# Mutating a nanobody against a Rhodopseudomonas toxin

The starting design is a 126-residue nanobody that sits against a mostly helical surface of a toxin from Rhodopseudomonas. Every structure and outcome here is computed, with designs compared by a predicted interface score and none tested in the laboratory.

Target sequence: MAHNRRISPKARVDLDAIWSFIAADSEKAADAMIEQITAAFAMLTDNPNAGRLRPEISAAVRSFPVKRYLIFYVAEASGIKIIRVLHGRQDRSRQDLAP

Starting nanobody: QVQLQESGGGLVQAGGSLRLSCAASGRTSSILSSGWYRQAPGKEREFVATINVVGDTNYADSVKGRFTISRDNAKNTVYLQMNSLKPEDTAVYYCAASPRYFPGYVEPPPSEMDYWGQGTQVTVSS

Predicted complex (target, then binder):
């Protein structure tokens, strides 16, 4: 069965930035964080309703926490689309969270 | 830990196409980057293409526009679609994987990859 997991261009940039930030101190820790976040992508693909609805951003957007980061995503008929991966203290009003 | 097995190599005429497969087994959830490398006789192993866990891809200049790397997560398999093949593409092609994350603009040299397959021969006749 094809459970489609799509990662937006902005989310890919987010993950590179997260990796680079942590890798300044430890590449091993940076790799571990990417592994934890992408493991959450796999879990959300199988459980698309696991994240909290975020109607203040958009009717369809959900968030799911991994350590200090939030995964913003939408459920699709065949899987999920990862919109952003942001630090939990970042401004929630950012317009780039649209699907 | 992680075992990689290539398949799909063979003999093909110039201008033809081949699709290589790399099946991963073992602790595959730890893989954050995968790639294809090749080695022609008398030459050093060289970078061909990479794909990381978030889907970013990178290619050697010599194969851009002709080769496409892709991944099927359900099958733990990475593919290399090779089109418009030239005699210069003749080499043993190796699948490689790493628990290290490489951003999409990086071309990891062979020394940076942790797991290797045994290679599959691709021969392109003129």
């Amino acid at each position: 069965m094809a459970h489609n997991r799509r990662i937006s261009p902005k989310a890919r940039v987010d993950l590179d930035a997260i990796w680079s930030f942590i890798a300044a101190d430890s590449e091993k820790a940076a790799d571990a964080m990417i592994e934890q976040i992408t493991a959450a992508f796999a879990m959300l693909t199988d459980n698309p309703n696991a994240g909290r609805l975020r109607p203040e951003i958009s009717a369809a957007v959900r968030s799911f926490p991994v350590k200090r980061y939030l995964i913003f995503y939408v459920a699709e008929a065949s899987g999920i689309k990862i919109i952003r991966v942001l630090h939990g203290r970042q401004d929630r009003s950012r317009q780039d969270l649209a699907p | 830990q992680v075992q990689l097995q290539e398949s799909g190599g063979g003999l093909v005429q110039a201008g033809g196409s081949l699709r290589l497969s790399c099946a991963a087994s073992g602790r595959t959830s730890s893989i954050l980057s995968s790639g294809w490398y090749r080695q022609a006789p008398g030459k050093e192993r060289e970078f061909v293409a990479t794909i990381n866990v978030v889907g970013d891809t990178n290619y050697a200049d010599s194969v851009k526009g002709r080769f496409t790397i892709s991944r099927d997560n359900a099958k733990n398999t990475v593919y290399l679609q090779m089109n418009s093949l030239k005699p210069e593409d003749t080499a043993v092609y190796y699948c490689a994987a790493s628990p290290r994350y490489f951003p999409g603009y990086v071309e990891p040299p062979p020394s940076e990859m942790d797991y290797w397959g045994q290679g599959t021969q691709v021969t392109v006749s003129s």

Residues are numbered sequentially along each chain, without an antibody numbering scheme. In the nanobody's CDR1 loop, L32 rests against target D31 and E35. In CDR2, V53 meets target T38, V54 meets target I7 and L15, and D56 lies against target R12, near target D16. In CDR3, R100 forms a salt bridge with target E27, and P103 leans on target W19. Binder Y101 contacts target W19 and I34, hydrogen-bonds to D16 and makes a backbone hydrogen bond with D31.

## The surface around target W19

The first mutant combines V53M, Y101F and P103E, and is far inferior by the score. It has no reliable pose, so only the parent's contacts can guide us. Phenylalanine lacks the hydroxyl that probably bonds to target D16, and glutamate brings a charge to the ring of target W19. Either could contribute, as could the longer methionine.

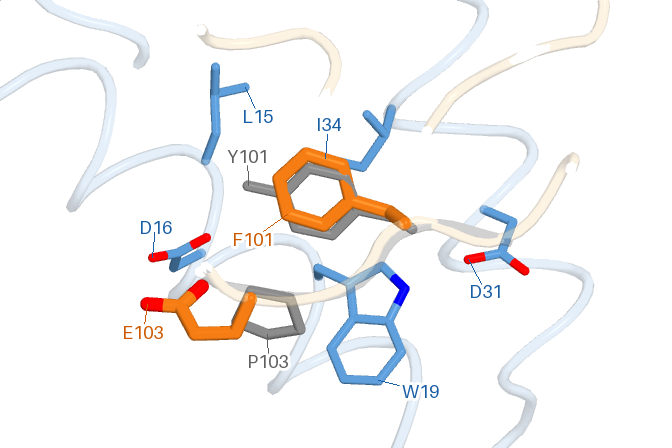
Y101F and P103E are overlaid on the parent's pose near target D16, W19 and I34, with old side chains gray, new ones orange and target residues blue. Each close-up shows one of several predicted models, with close polar atoms joined by dashes; the discussion ignores those that don't recur across predictions.

V53Y, V54Y and Y101N together also score as far inferior. The model cannot place this mutant with confidence. Two tyrosines may crowd the space the valines occupied, while asparagine offers no ring to cover target W19 and I34.

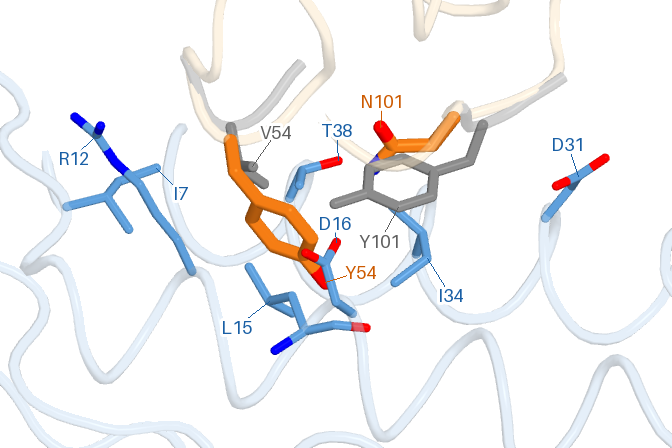
V54Y and Y101N are shown on the parent's pose with target I7, L15, D16 and I34.

## The acidic stretch from target E27 to E35

With L32H and P103R, the nanobody is inferior by the score. Its position becomes uncertain. Both mutations put polar groups where nonpolar side chains lay against the target, at D31 and E35 for the leucine and at W19 for the proline, so poorer packing is plausible.

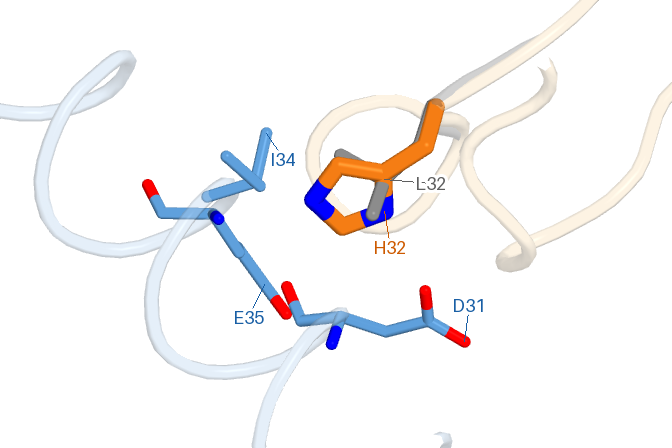
L32H is laid onto the parent's pose beside target D31, I34 and E35.

The next mutant carries S29R, L32N and V54N, and the score rates it far inferior. No dependable pose emerges. Binder S29 only grazes target E35 in the parent, so suspicion falls more on the asparagines, especially the one facing hydrophobic target I7 and L15.

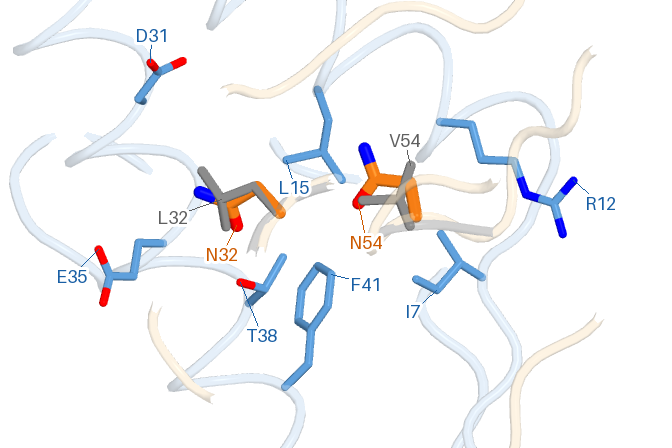
V54N and L32N appear on the parent's pose with target I7, L15, D31 and E35.

Pairing L32K with R100N gives a far inferior score. Lysine might seem suited to target D31 and E35, but there is no trustworthy pose to show such a pairing. The mutant gives up both the leucine and the arginine that bridged to target E27, and their effects cannot be separated.

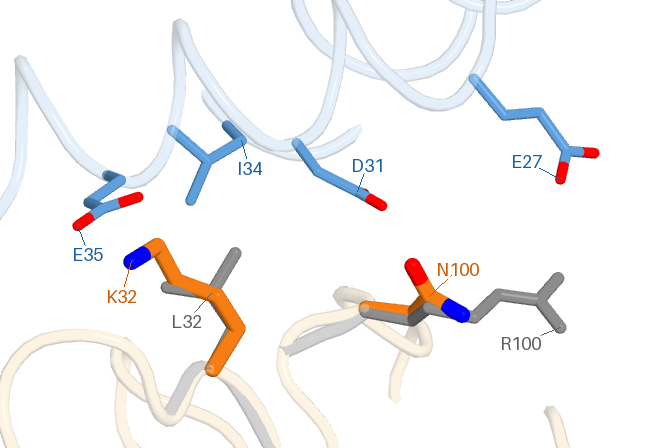
R100N and L32K are overlaid on the parent's pose near target E27, D31 and E35.

V53E with R100H is about level with the parent by the score. Binder E53 keeps the contact with target T38 and adds a salt bridge to R5. Binder H100 trades the bridge to target E27 for packing and a hydrogen bond with D31. Gains and losses may cancel, or both positions may be tolerant. The starting design remains the parent.

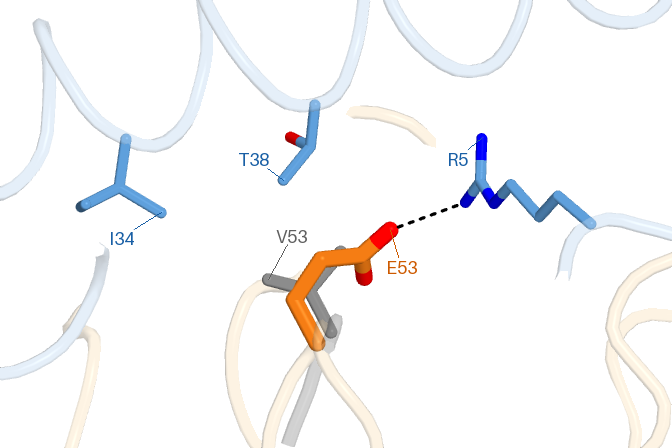
V53E is shown with target R5, I34 and T38.

S29P, in CDR1, is far superior by the score and becomes the parent. The proline makes no lasting target contact, but neighboring binder S30 now rests against target E35 and hydrogen-bonds to it. Proline restricts the backbone, so it may act by shaping the loop.

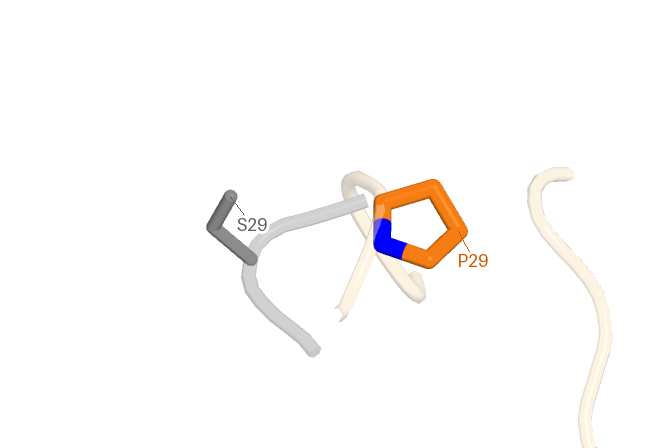
S29P is shown with the old binder laid onto the new pose and no target residue near enough to draw.

## The loops around target D16

N52Q, in CDR2, proves far inferior by the score. Neither amide touches the target consistently, so the contacts do not explain why one extra methylene costs so much.

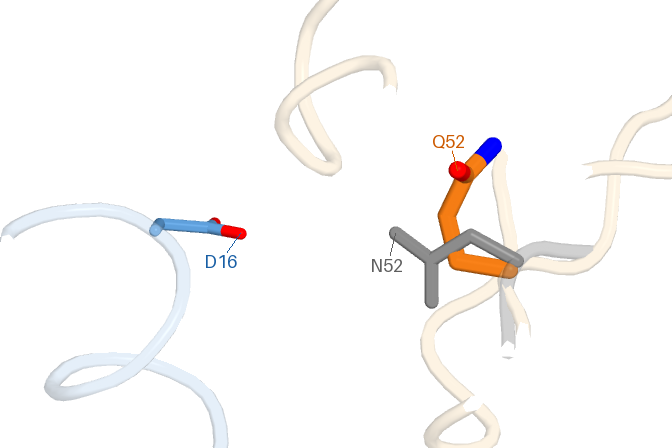
N52Q is shown beside target D16.

The combination of P29S, D56S and Y101H scores as superior, and all three mutations are carried forward. Position 29 is serine again, and the contacts of binder S30 disappear. Where binder D56 held a negative charge near target D16, S56 offers a hydrogen bond. Binder N52 also gains a hydrogen bond to D16, G104 adds one through the backbone, and P103 settles against it. Binder H101 preserves the tyrosine's contacts. Relief of charge repulsion is a likely explanation, although this mutant does not isolate it.

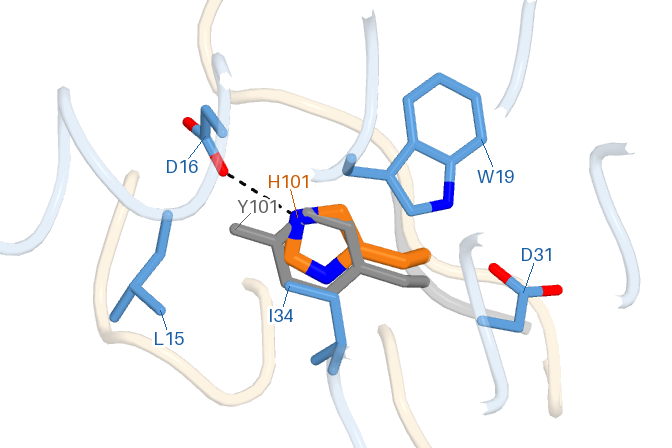
Y101H is shown among target D16, W19, D31 and I34.

By the score, S56R is far inferior to this new parent. Instead of pairing with target D16, the arginine lies against target W19 and bridges to E27 in a different pose. It may be too large for the original site, despite its complementary charge.

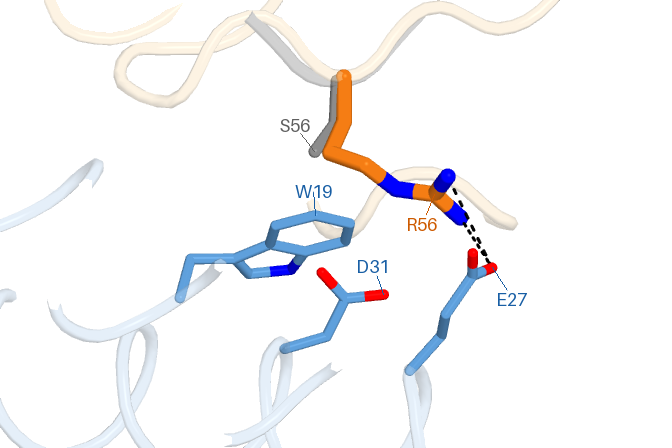
S56R appears with target W19, E27 and D31, the old binder laid onto the new pose.

Two CDR3 mutations, P99L and G104A, yield an inferior score. Binder residue 99 still only brushes target D31, and A104 keeps the backbone bond to target D16. Binder V54 even gains a backbone hydrogen bond to target R12, and binder R100 a salt bridge to target D31. The contacts do not account for the decline, though replacing proline and glycine may alter the loop's preferred shape.

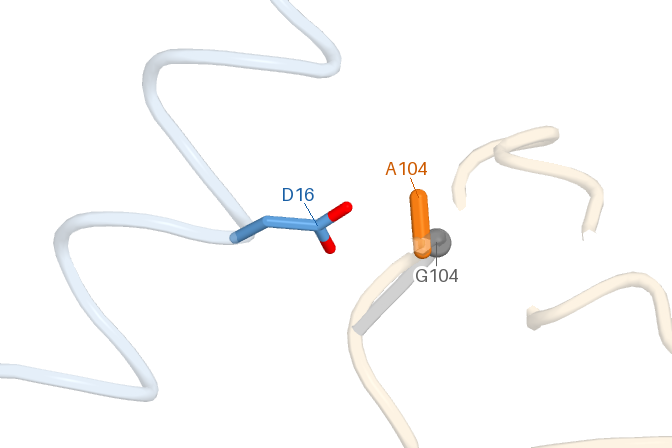
G104A is shown next to target D16.

S56D together with P103D is far inferior by the score. The prediction settles on no clear pose. Both parent residues contact target D16, so two new carboxylates there would be expected to repel it, and aspartate is a poor substitute for proline against target W19.

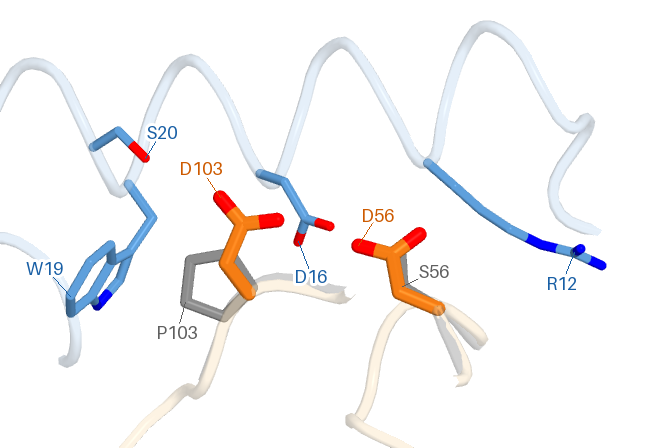
P103D and S56D are laid onto the parent's pose near target R12, D16, W19 and S20.

The mutant bearing H101Y and E112S is superior by the score and takes over as parent. The restored tyrosine keeps the histidine's contacts and adds packing against target D16. Binder position 112, in CDR3, has no persistent contact before or after. The larger ring may fill the site better, but a contribution from E112S cannot be excluded.

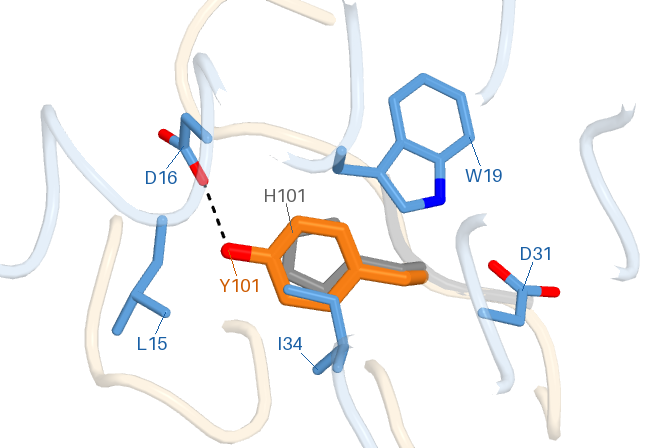
H101Y is shown with target D16, W19, D31 and I34.

Y101D alone makes the design far inferior by the score. No convincing pose remains. Aspartate removes the ring that covered target W19 and I34 and would put a negative charge near target D16 and D31, probably spoiling both packing and electrostatics.

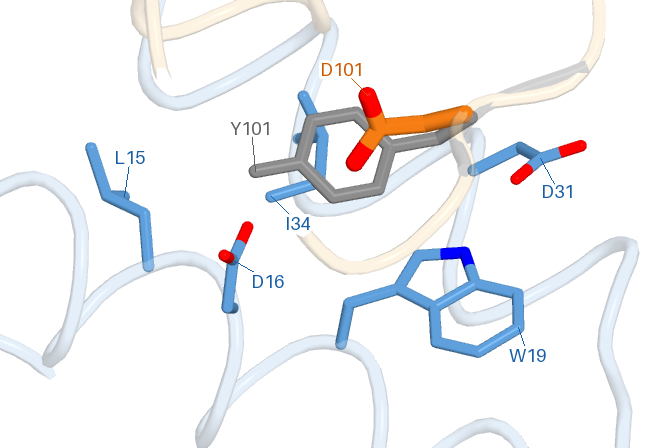
Y101D is overlaid on the parent's pose among target D16, W19, D31 and I34.

## CDR2 beside target R12 and L15

For V54R, the score is far inferior. The parent's valine nestles against target R12 and L15, whereas the mutant cannot be placed reliably. A long, positive side chain probably suits neither the hydrophobic leucine nor the like-charged arginine.

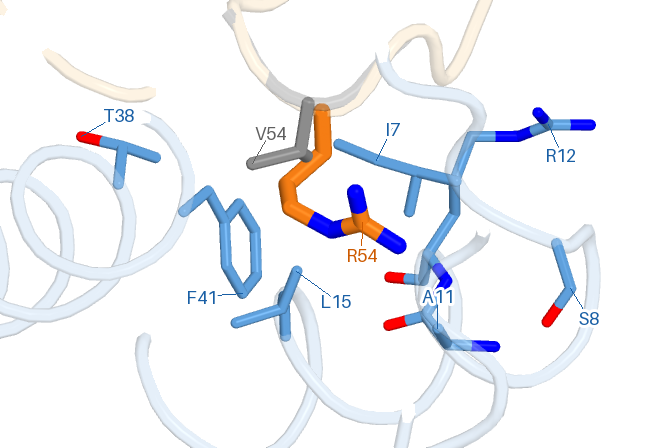
V54R appears on the parent's pose with target I7, R12, L15 and F41.

S56G leaves the score essentially unchanged, and the parent keeps its serine. Glycine only skims target R12. Target D16 loses its hydrogen bonds from binder residues 56 and 52, along with its packing against binder Y101. Those contacts thus appear dispensable, suggesting that being small and uncharged matters more at position 56 than donating a hydrogen bond.

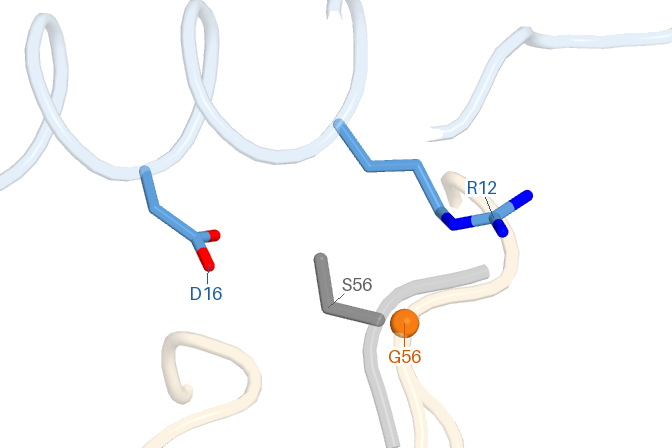
S56G is shown with target R12 and D16.

## The whole interface

The best design is the one produced by H101Y and E112S. Because positions 29 and 101 have returned to their original residues, it differs from the start only by D56S and E112S. It is far superior to the start by the score, and its interface is predicted with confidence.

Final nanobody: QVQLQESGGGLVQAGGSLRLSCAASGRTSSILSSGWYRQAPGKEREFVATINVVGSTNYADSVKGRFTISRDNAKNTVYLQMNSLKPEDTAVYYCAASPRYFPGYVEPPPSSMDYWGQGTQVTVSS

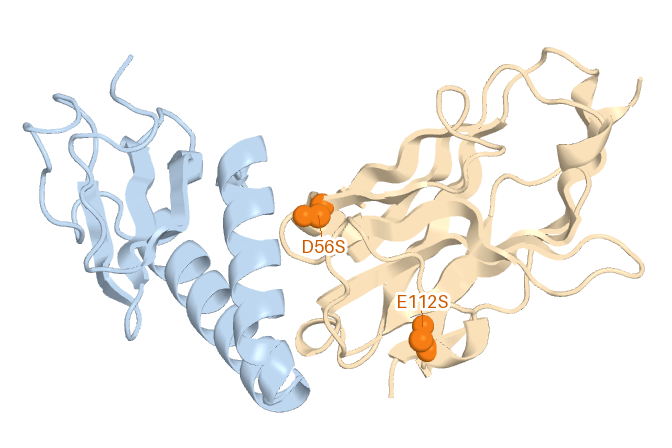
The final complex shows the target in pale blue and the binder in pale orange, with the D56S and E112S side chains as orange spheres.

The predictions favor a binder that surrounds target D16 with uncharged partners while covering the nearby hydrophobic surface. Binder position 101 is central and suits a ring that can hydrogen-bond, with tyrosine in the best design and histidine also accommodated. Position 56 suits a small neutral residue, serine or glycine. Nonpolar binder residues supply further packing: L32 against target D31 and E35, V54 against target R12 and L15, and P103 against target D16 and W19. The evidence for L32 and P103 comes only from combined mutations. Binder N52 and G104 hydrogen-bond to target D16, and binder Y105 to target S20.

The predictions disfavor acidic residues facing target D16, arginine at binder position 54 or 56, glutamine at 52, and loss of the ring at 101. On this surface, an added salt bridge appears to be no substitute for a side chain that fits.